Designing a nanobody against UPF0346 protein AKA01nite_12130

A tyrosine stood out on the largely helical, acid-rich binding site of the target, UPF0346 protein AKA01nite_12130 from Lactobacillales. All structures and binding effects here were computed, and none was tested experimentally.

Target sequence: MRRSFYHYVKTLRDPYKKDNITLFANAVDNDGTFPKHSTHYNELSDYLEMNGDYVISMEVFDEVFQMYKDNNK

Starting nanobody: QVQLQESGGGLVQPGGSLRLSCAASGSIYSILSEGWYRQTPGNQRELVATIFESGATNYADSLKGRFTISRENAENTVYLQMNSLKPEDTAIYYCKYRIQIGPYRSEQYWGQGTQVTVSS

Predicted complex (target, then binder):
């Protein structure tokens, strides 16, 4: 069964790394309203535009989403 | 290549209304969201309102009830109806389109800005 974007992103958490991808992953983990079952780019990008105050840029999200697709074959 | 054309700004008295519009043209694959931001000198650009492909809307908390975002899909045009305008609404207003350019990628396009001045 394919895992969701949320569950993939949780594997990228690290409290000691300061790169933008890790910071994004840590923030998503702390976001209690994040869509935990979604696999869809448009749904997730809309959510983050609406609710993602913690996202430095949508380019970070696009990069992580590409990583998700590459690792969730 | 996407071109945005803003209109509708200007000078208005307190309590008045203005309607901003922003039309997108060019090579548009899919529009993910359309929105309005505003900026005063020395400050960061701040969200006013966004409308998403789904029809869902998002407003800055302080502007709820006075401003309404809407769109015309046939013309790729987004509108901002601004009512009960106050001097603190004076700013340059920018439209923004977020356009999908690939299955997992989007880009943002910004208008040149239109001045709104609320003054007695």
């Amino acid at each position: 069964m394919r895992r969701s974007f949320y569950h993939y992103v949780k594997t990228l958490r690290d409290p000691y790394k300061k790169d933008n991808i890790t910071l994004f992953a840590n923030a998503v983990d702390n976001d209690g309203t994040f869509p935990k079952h979604s696999t869809h780019y448009n749904e997730l990008s809309d959510y983050l535009e609406m609710n993602g105050d913690y996202v430095i840029s949508m380019e970070v999200f696009d990069e992580v989403f590409q990583m998700y697709k590459d690792n969730n074959k | 290549q996407v071109q945005l054309q803003e209109s509708g700004g200007g000078l208005v008295q307190p309590g008045g209304s203005l309607r901003l519009s922003c039309a997108a043209s060019g090579s548009i694959y899919s529009i993910l969201s359309e929105g309005w931001y505003r900026q005063t000198p020395g400050n960061q650009r701040e969200l006013v309102a966004t409308i998403f492909e789904s029809g869902a809307t998002n407003y800055a908390d302080s502007l709820k009830g006075r401003f309404t975002i809407s769109r015309e899909n046939a013309e790729n045009t987004v509108y901002l109806q601004m009512n009960s305008l106050k001097p603190e609404d004076t700013a340059i207003y920018y439209c923004k389109y977020r356009i999908q350019i690939g299955p997992y990628r989007s880009e943002q396009y910004w208008g040149q800005g239109t001045q709104v001045t609320v003054s007695s």

Numbering ran sequentially along each chain, without an antibody scheme. The tyrosine, target Y41, met the binder's CDR3, while CDR2 lay against target D46, E49 and M50, and CDR1 hydrogen-bonded to target E49. Each step modified the best design so far, the incumbent.

Step 1. F52->Y/S106->R changed a CDR2 ring resting on target D46, E49 and M50, and a CDR3 serine hydrogen-bonded to target Y41 and D62. The pair was predicted to make the binder bind worse and was dropped. No reliable pose emerged; either larger side chain may have crowded the interface.

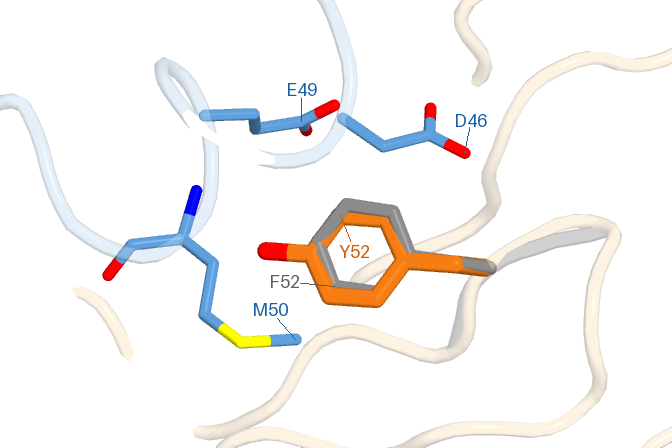
F52->Y is overlaid on the earlier pose beside target D46, E49 and M50, with the old side chain gray, the new orange and target residues blue. These views use one predicted model apiece and draw its polar contacts as dashes; the text counts only contacts that most of the models share.

Step 2. P103->L/S106->G replaced that serine and a CDR3 proline grazing target Y41. The variant was computed to be affinity-lowering, so the starting design stayed. Its placement was uncertain, perhaps because losing proline and adding glycine loosened the loop.

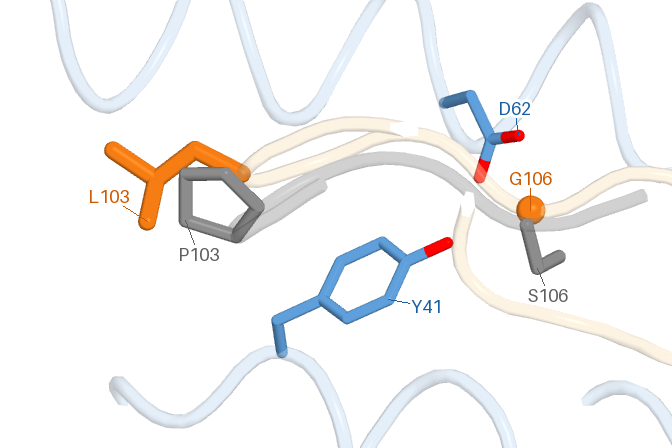
S106->G and P103->L appear with target Y41 and D62.

Step 3. F52->V/E53->R shrank the ring on target D46, E49 and M50 and reversed a neighboring charge that skimmed target N42. All told, the variant was predicted to bind far more strongly, and it became the incumbent. V52 kept the ring's partners, while R53 packed against target N42 and made a backbone hydrogen bond to target D46. Binder S54 gained hydrogen bonds to that aspartate, and binder L32 reached target Y41. Binder K96 and R98 lost salt bridges to target E49 and D46, respectively. Less bulk and less negative charge plausibly let CDR2 settle against the acidic helix, though neither replacement was isolated.

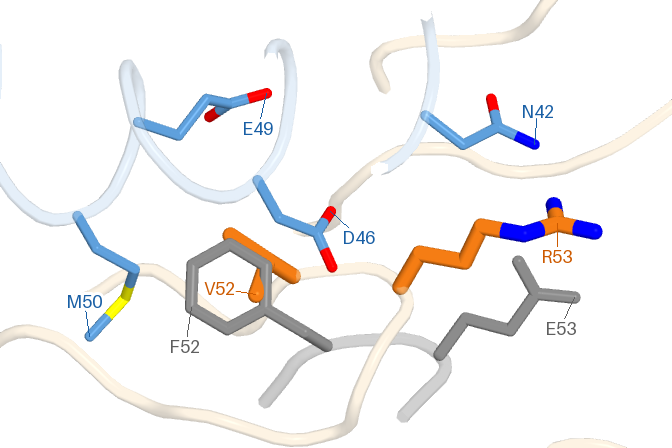
F52->V and E53->R appear with target N42, D46, E49 and M50.

Step 4. R98->S/P103->R moved an arginine within CDR3. R98 by now hydrogen-bonded to target Y41 and S45, formed salt bridges with target E49 and D62, and leaned on target M58; P103 only brushed target Y41. Carrying both, the binder was severely impaired in predicted binding and was discarded. It had no dependable pose, probably because the R98 network was gone.

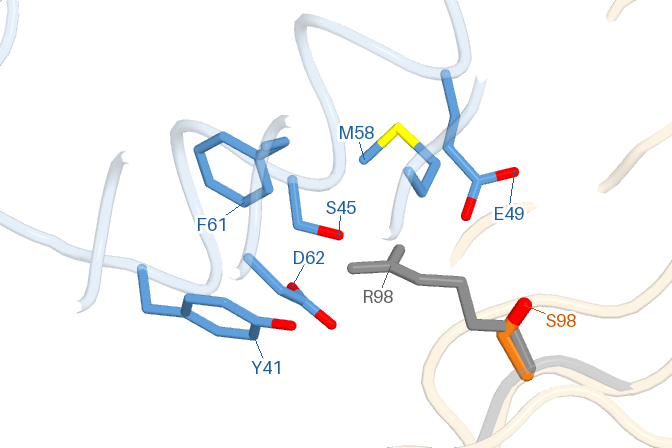
R98->S is overlaid on the earlier pose among target Y41, S45, E49, M58, F61 and D62.

Step 5. L32->S/R98->G replaced the same arginine and the CDR1 leucine against target Y41. In a word, the prediction was worse, and by a wide margin, so the incumbent stayed. Again no convincing pose formed. The repeated loss of R98 implicated it, although S32 may have contributed.

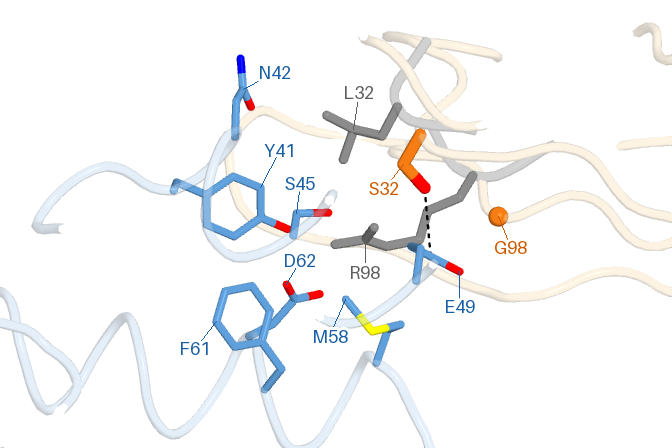
R98->G and L32->S appear with target residues including Y41, E49 and D62.

Step 6. S33->N/Q100->H altered the CDR1 serine hydrogen-bonded to target E49 and a CDR3 glutamine lightly touching target Y41 and N42. The pair made modeled binding much worse and was dropped. Without a trustworthy pose, contacts could not explain why.

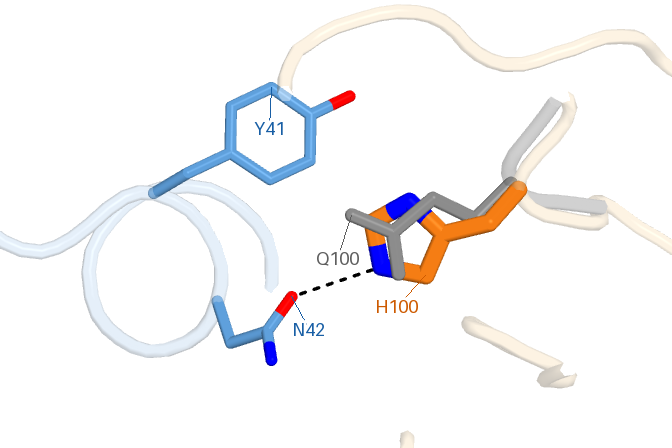
Q100->H appears with target Y41 and N42.

Step 7. L32->Y/Y104->W enlarged two residues lying on target Y41, the second also touching target F65 and K69. The variant was predicted to be affinity-lowering and was set aside. Both new rings kept those partners, but binder R98 lost its salt bridge to target D62, suggesting that extra bulk disturbed the nearby network.

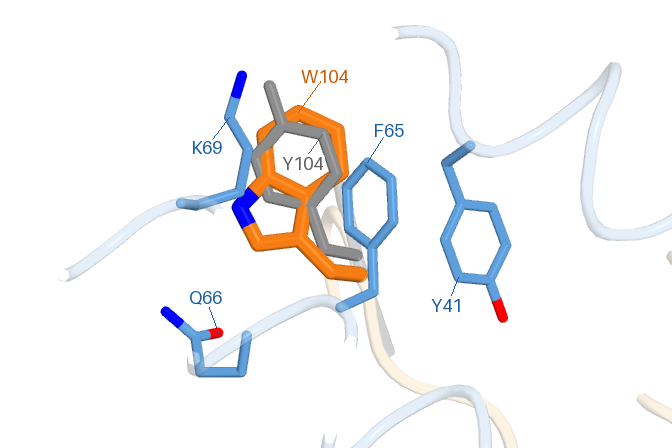
Y104->W appears with target Y41, F65, Q66 and K69.

Step 8. E34->Q/Q108->Y changed a CDR1 and a CDR3 residue, neither in steady contact with the target. Overall, the variant was expected to bind more strongly, and it became the incumbent. Y108 packed against target M58 and hydrogen-bonded to its backbone, a likely source of the gain. Q34 made no lasting contact, though removing a negative charge may also have suited this acidic site.

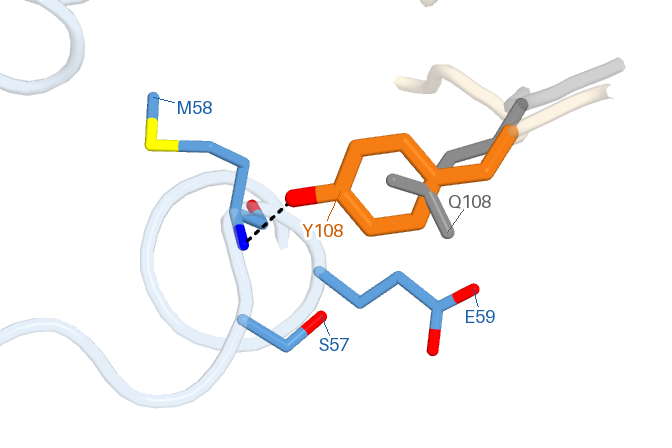
Q108->Y appears with target S57, M58 and E59.

Step 9. L32->F/R53->I replaced the leucine on target Y41 and the arginine contacting target N42 and D46. With these, the binder was essentially unchanged in predicted binding, and the incumbent stayed. F32 still met target Y41, while I53 packed against target N42 and D46 and preserved the backbone hydrogen bond. Binder position 53 apparently did not require a positive charge.

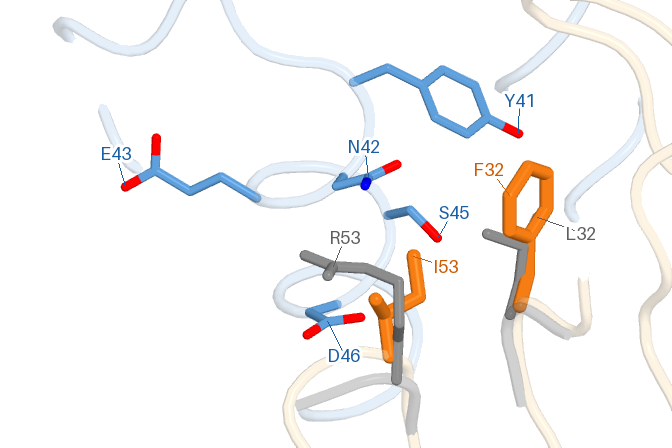
R53->I and L32->F appear with target Y41, N42, E43, S45 and D46.

Step 10. V52->W/Y108->W put tryptophans in place of the valine on target D46, E49 and M50 and the tyrosine on target M58. The computed verdict, in brief, was far worse, and neither was kept. No clear pose resulted. Crowding at binder position 52 would fit steps 1 and 3, but W108 also lacked tyrosine's hydroxyl.

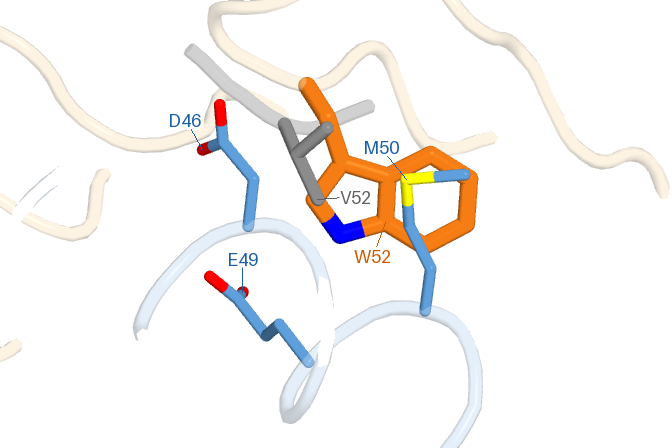
V52->W appears with target D46, E49 and M50.

Step 11. N58->K/Q100->L changed a CDR2 asparagine resting on target M50 and the glutamine grazing target Y41 and N42. The pair was predicted to make the binder bind better and was carried forward. K58 retained target M50 and added a salt bridge to target D53, while L100 packed against target Y41. Charge pairing and hydrophobic contact could both have helped.

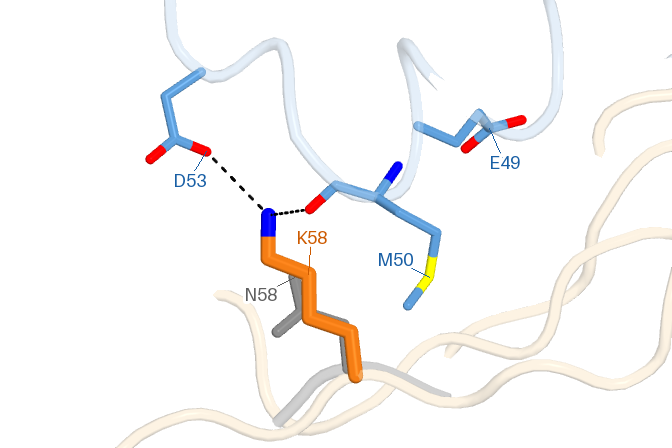
N58->K appears with target E49, M50 and D53.

Step 12. R53->K/S106->D replaced the arginine at target N42 and D46 and the serine hydrogen-bonded to target D62. The variant was modeled as strongly affinity-lowering and was rejected. K53 kept the arginine's contacts. D106 retained a backbone hydrogen bond but set its negative charge beside target D62, and binder Y108 stopped packing against target M58. Repulsion was the likeliest cause.

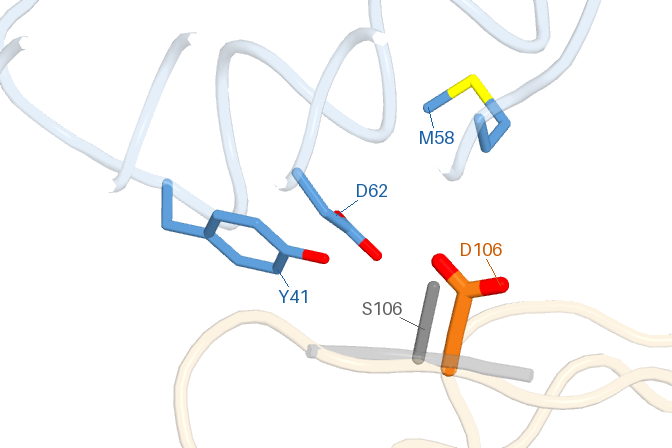
S106->D appears with target Y41, M58 and D62.

Step 13. T50->L/T57->S changed CDR2 threonines that scarcely reached target E49 and M50, respectively. All told, predicted binding was about the same, so the incumbent stayed. L50 packed against target E49, while binder K58 traded its salt bridge with target D53 for a hydrogen bond to the backbone of target E49. Gains and losses may have canceled.

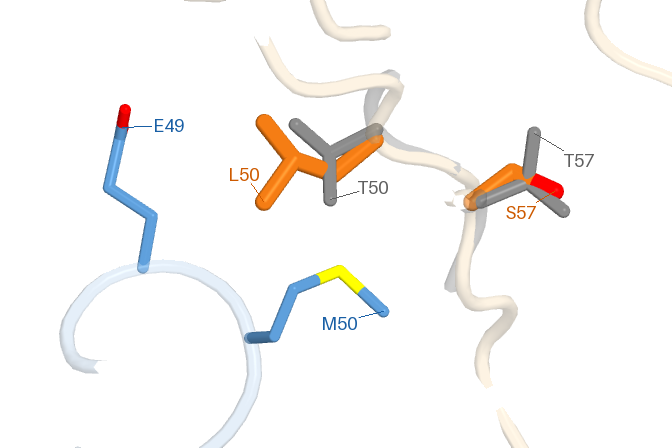
T50->L and T57->S appear with target E49 and M50.

Step 14. S54->Y/Y108->D replaced the serine hydrogen-bonded to target D46 and the tyrosine on target M58. Carrying these, the binder was greatly impaired in computed binding relative to the incumbent, which remained. Y54 merely rested on target D46, and D108 made no steady contact. Binder R53 gained a salt bridge to that target aspartate but lost its backbone hydrogen bond, and binder V52 no longer packed there. Two separate anchors had probably been weakened together.

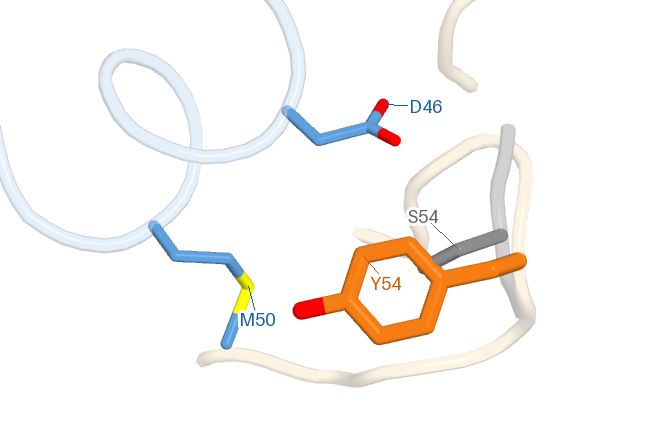
S54->Y appears with target D46 and M50.

Step 15. L100->M/R105->Q changed the leucine on target Y41 and a CDR3 arginine brushing target Y41 and D62. In a word, the prediction was neutral, and neither was adopted. M100 still lay against target Y41, while Q105 only skimmed target D62. Methionine apparently stood in for leucine, and the peripheral charge seemed dispensable.

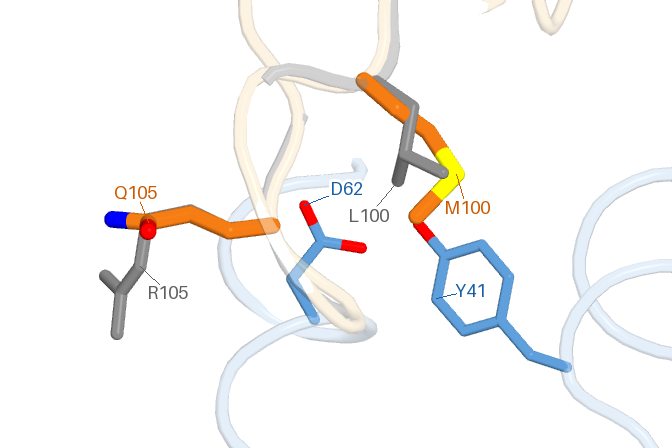
L100->M and R105->Q appear with target Y41 and D62.

Step 16. T57->S/R98->K altered the threonine grazing target M50 and the arginine engaging target Y41, S45, E49, M58 and D62. The variant was predicted to be affinity-lowering and was dropped. K98 held target S45, E49 and M58 but missed Y41 and D62. New hydrogen bonds appeared elsewhere, yet binder S33, K58 and Y108 lost their polar links to target E49, D53 and M58, respectively. Since S57 was tolerated in step 13, lysine was the likelier cause: it kept the charge but lacked arginine's broad guanidinium group.

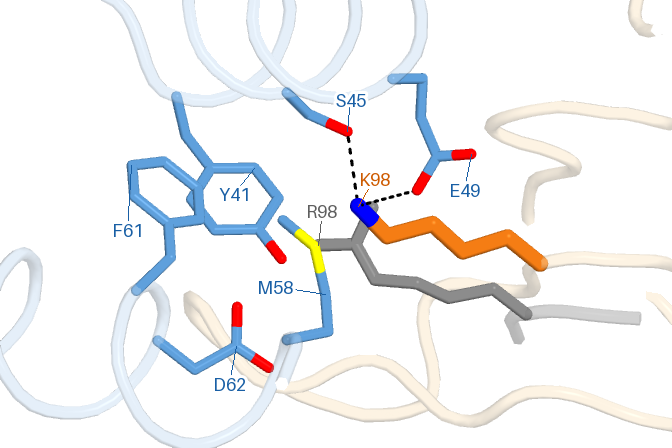
R98->K appears with target Y41, S45, E49, M58, F61 and D62.

The best design was the incumbent from step 11, carrying E34->Q/F52->V/E53->R/N58->K/Q100->L/Q108->Y. It was predicted to bind far better than the start, with a confidently modeled interface.

Final sequence: QVQLQESGGGLVQPGGSLRLSCAASGSIYSILSQGWYRQTPGNQRELVATIVRSGATKYADSLKGRFTISRENAENTVYLQMNSLKPEDTAIYYCKYRILIGPYRSEYYWGQGTQVTVSS

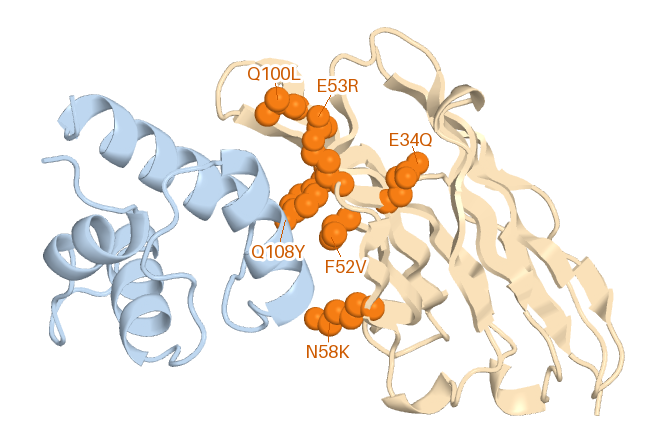
The final complex shows the target in pale blue and the binder in pale orange, with side chains differing from the start as orange spheres.

The predictions favored a CDR3 built around arginine at binder position 98, spanning target E49 and D62. Around target Y41 they favored hydrophobic binder residues: leucine or phenylalanine at 32, leucine or methionine at 100, and tyrosine at 104. Serines at binder positions 33, 54 and 106 supplied compact hydrogen-bonding partners for target E49, D46 and D62, respectively. In CDR2, a small hydrophobic residue suited position 52, arginine or isoleucine suited 53, and lysine at 58 reached target D53. Binder Y108 extended the interface to target M58.

Because replacements came in pairs, these preferences remained inferences. The predictions argued against replacing binder R98, even with lysine, against large rings at binder positions 52 and 54, and against acidic side chains at 106 and 108.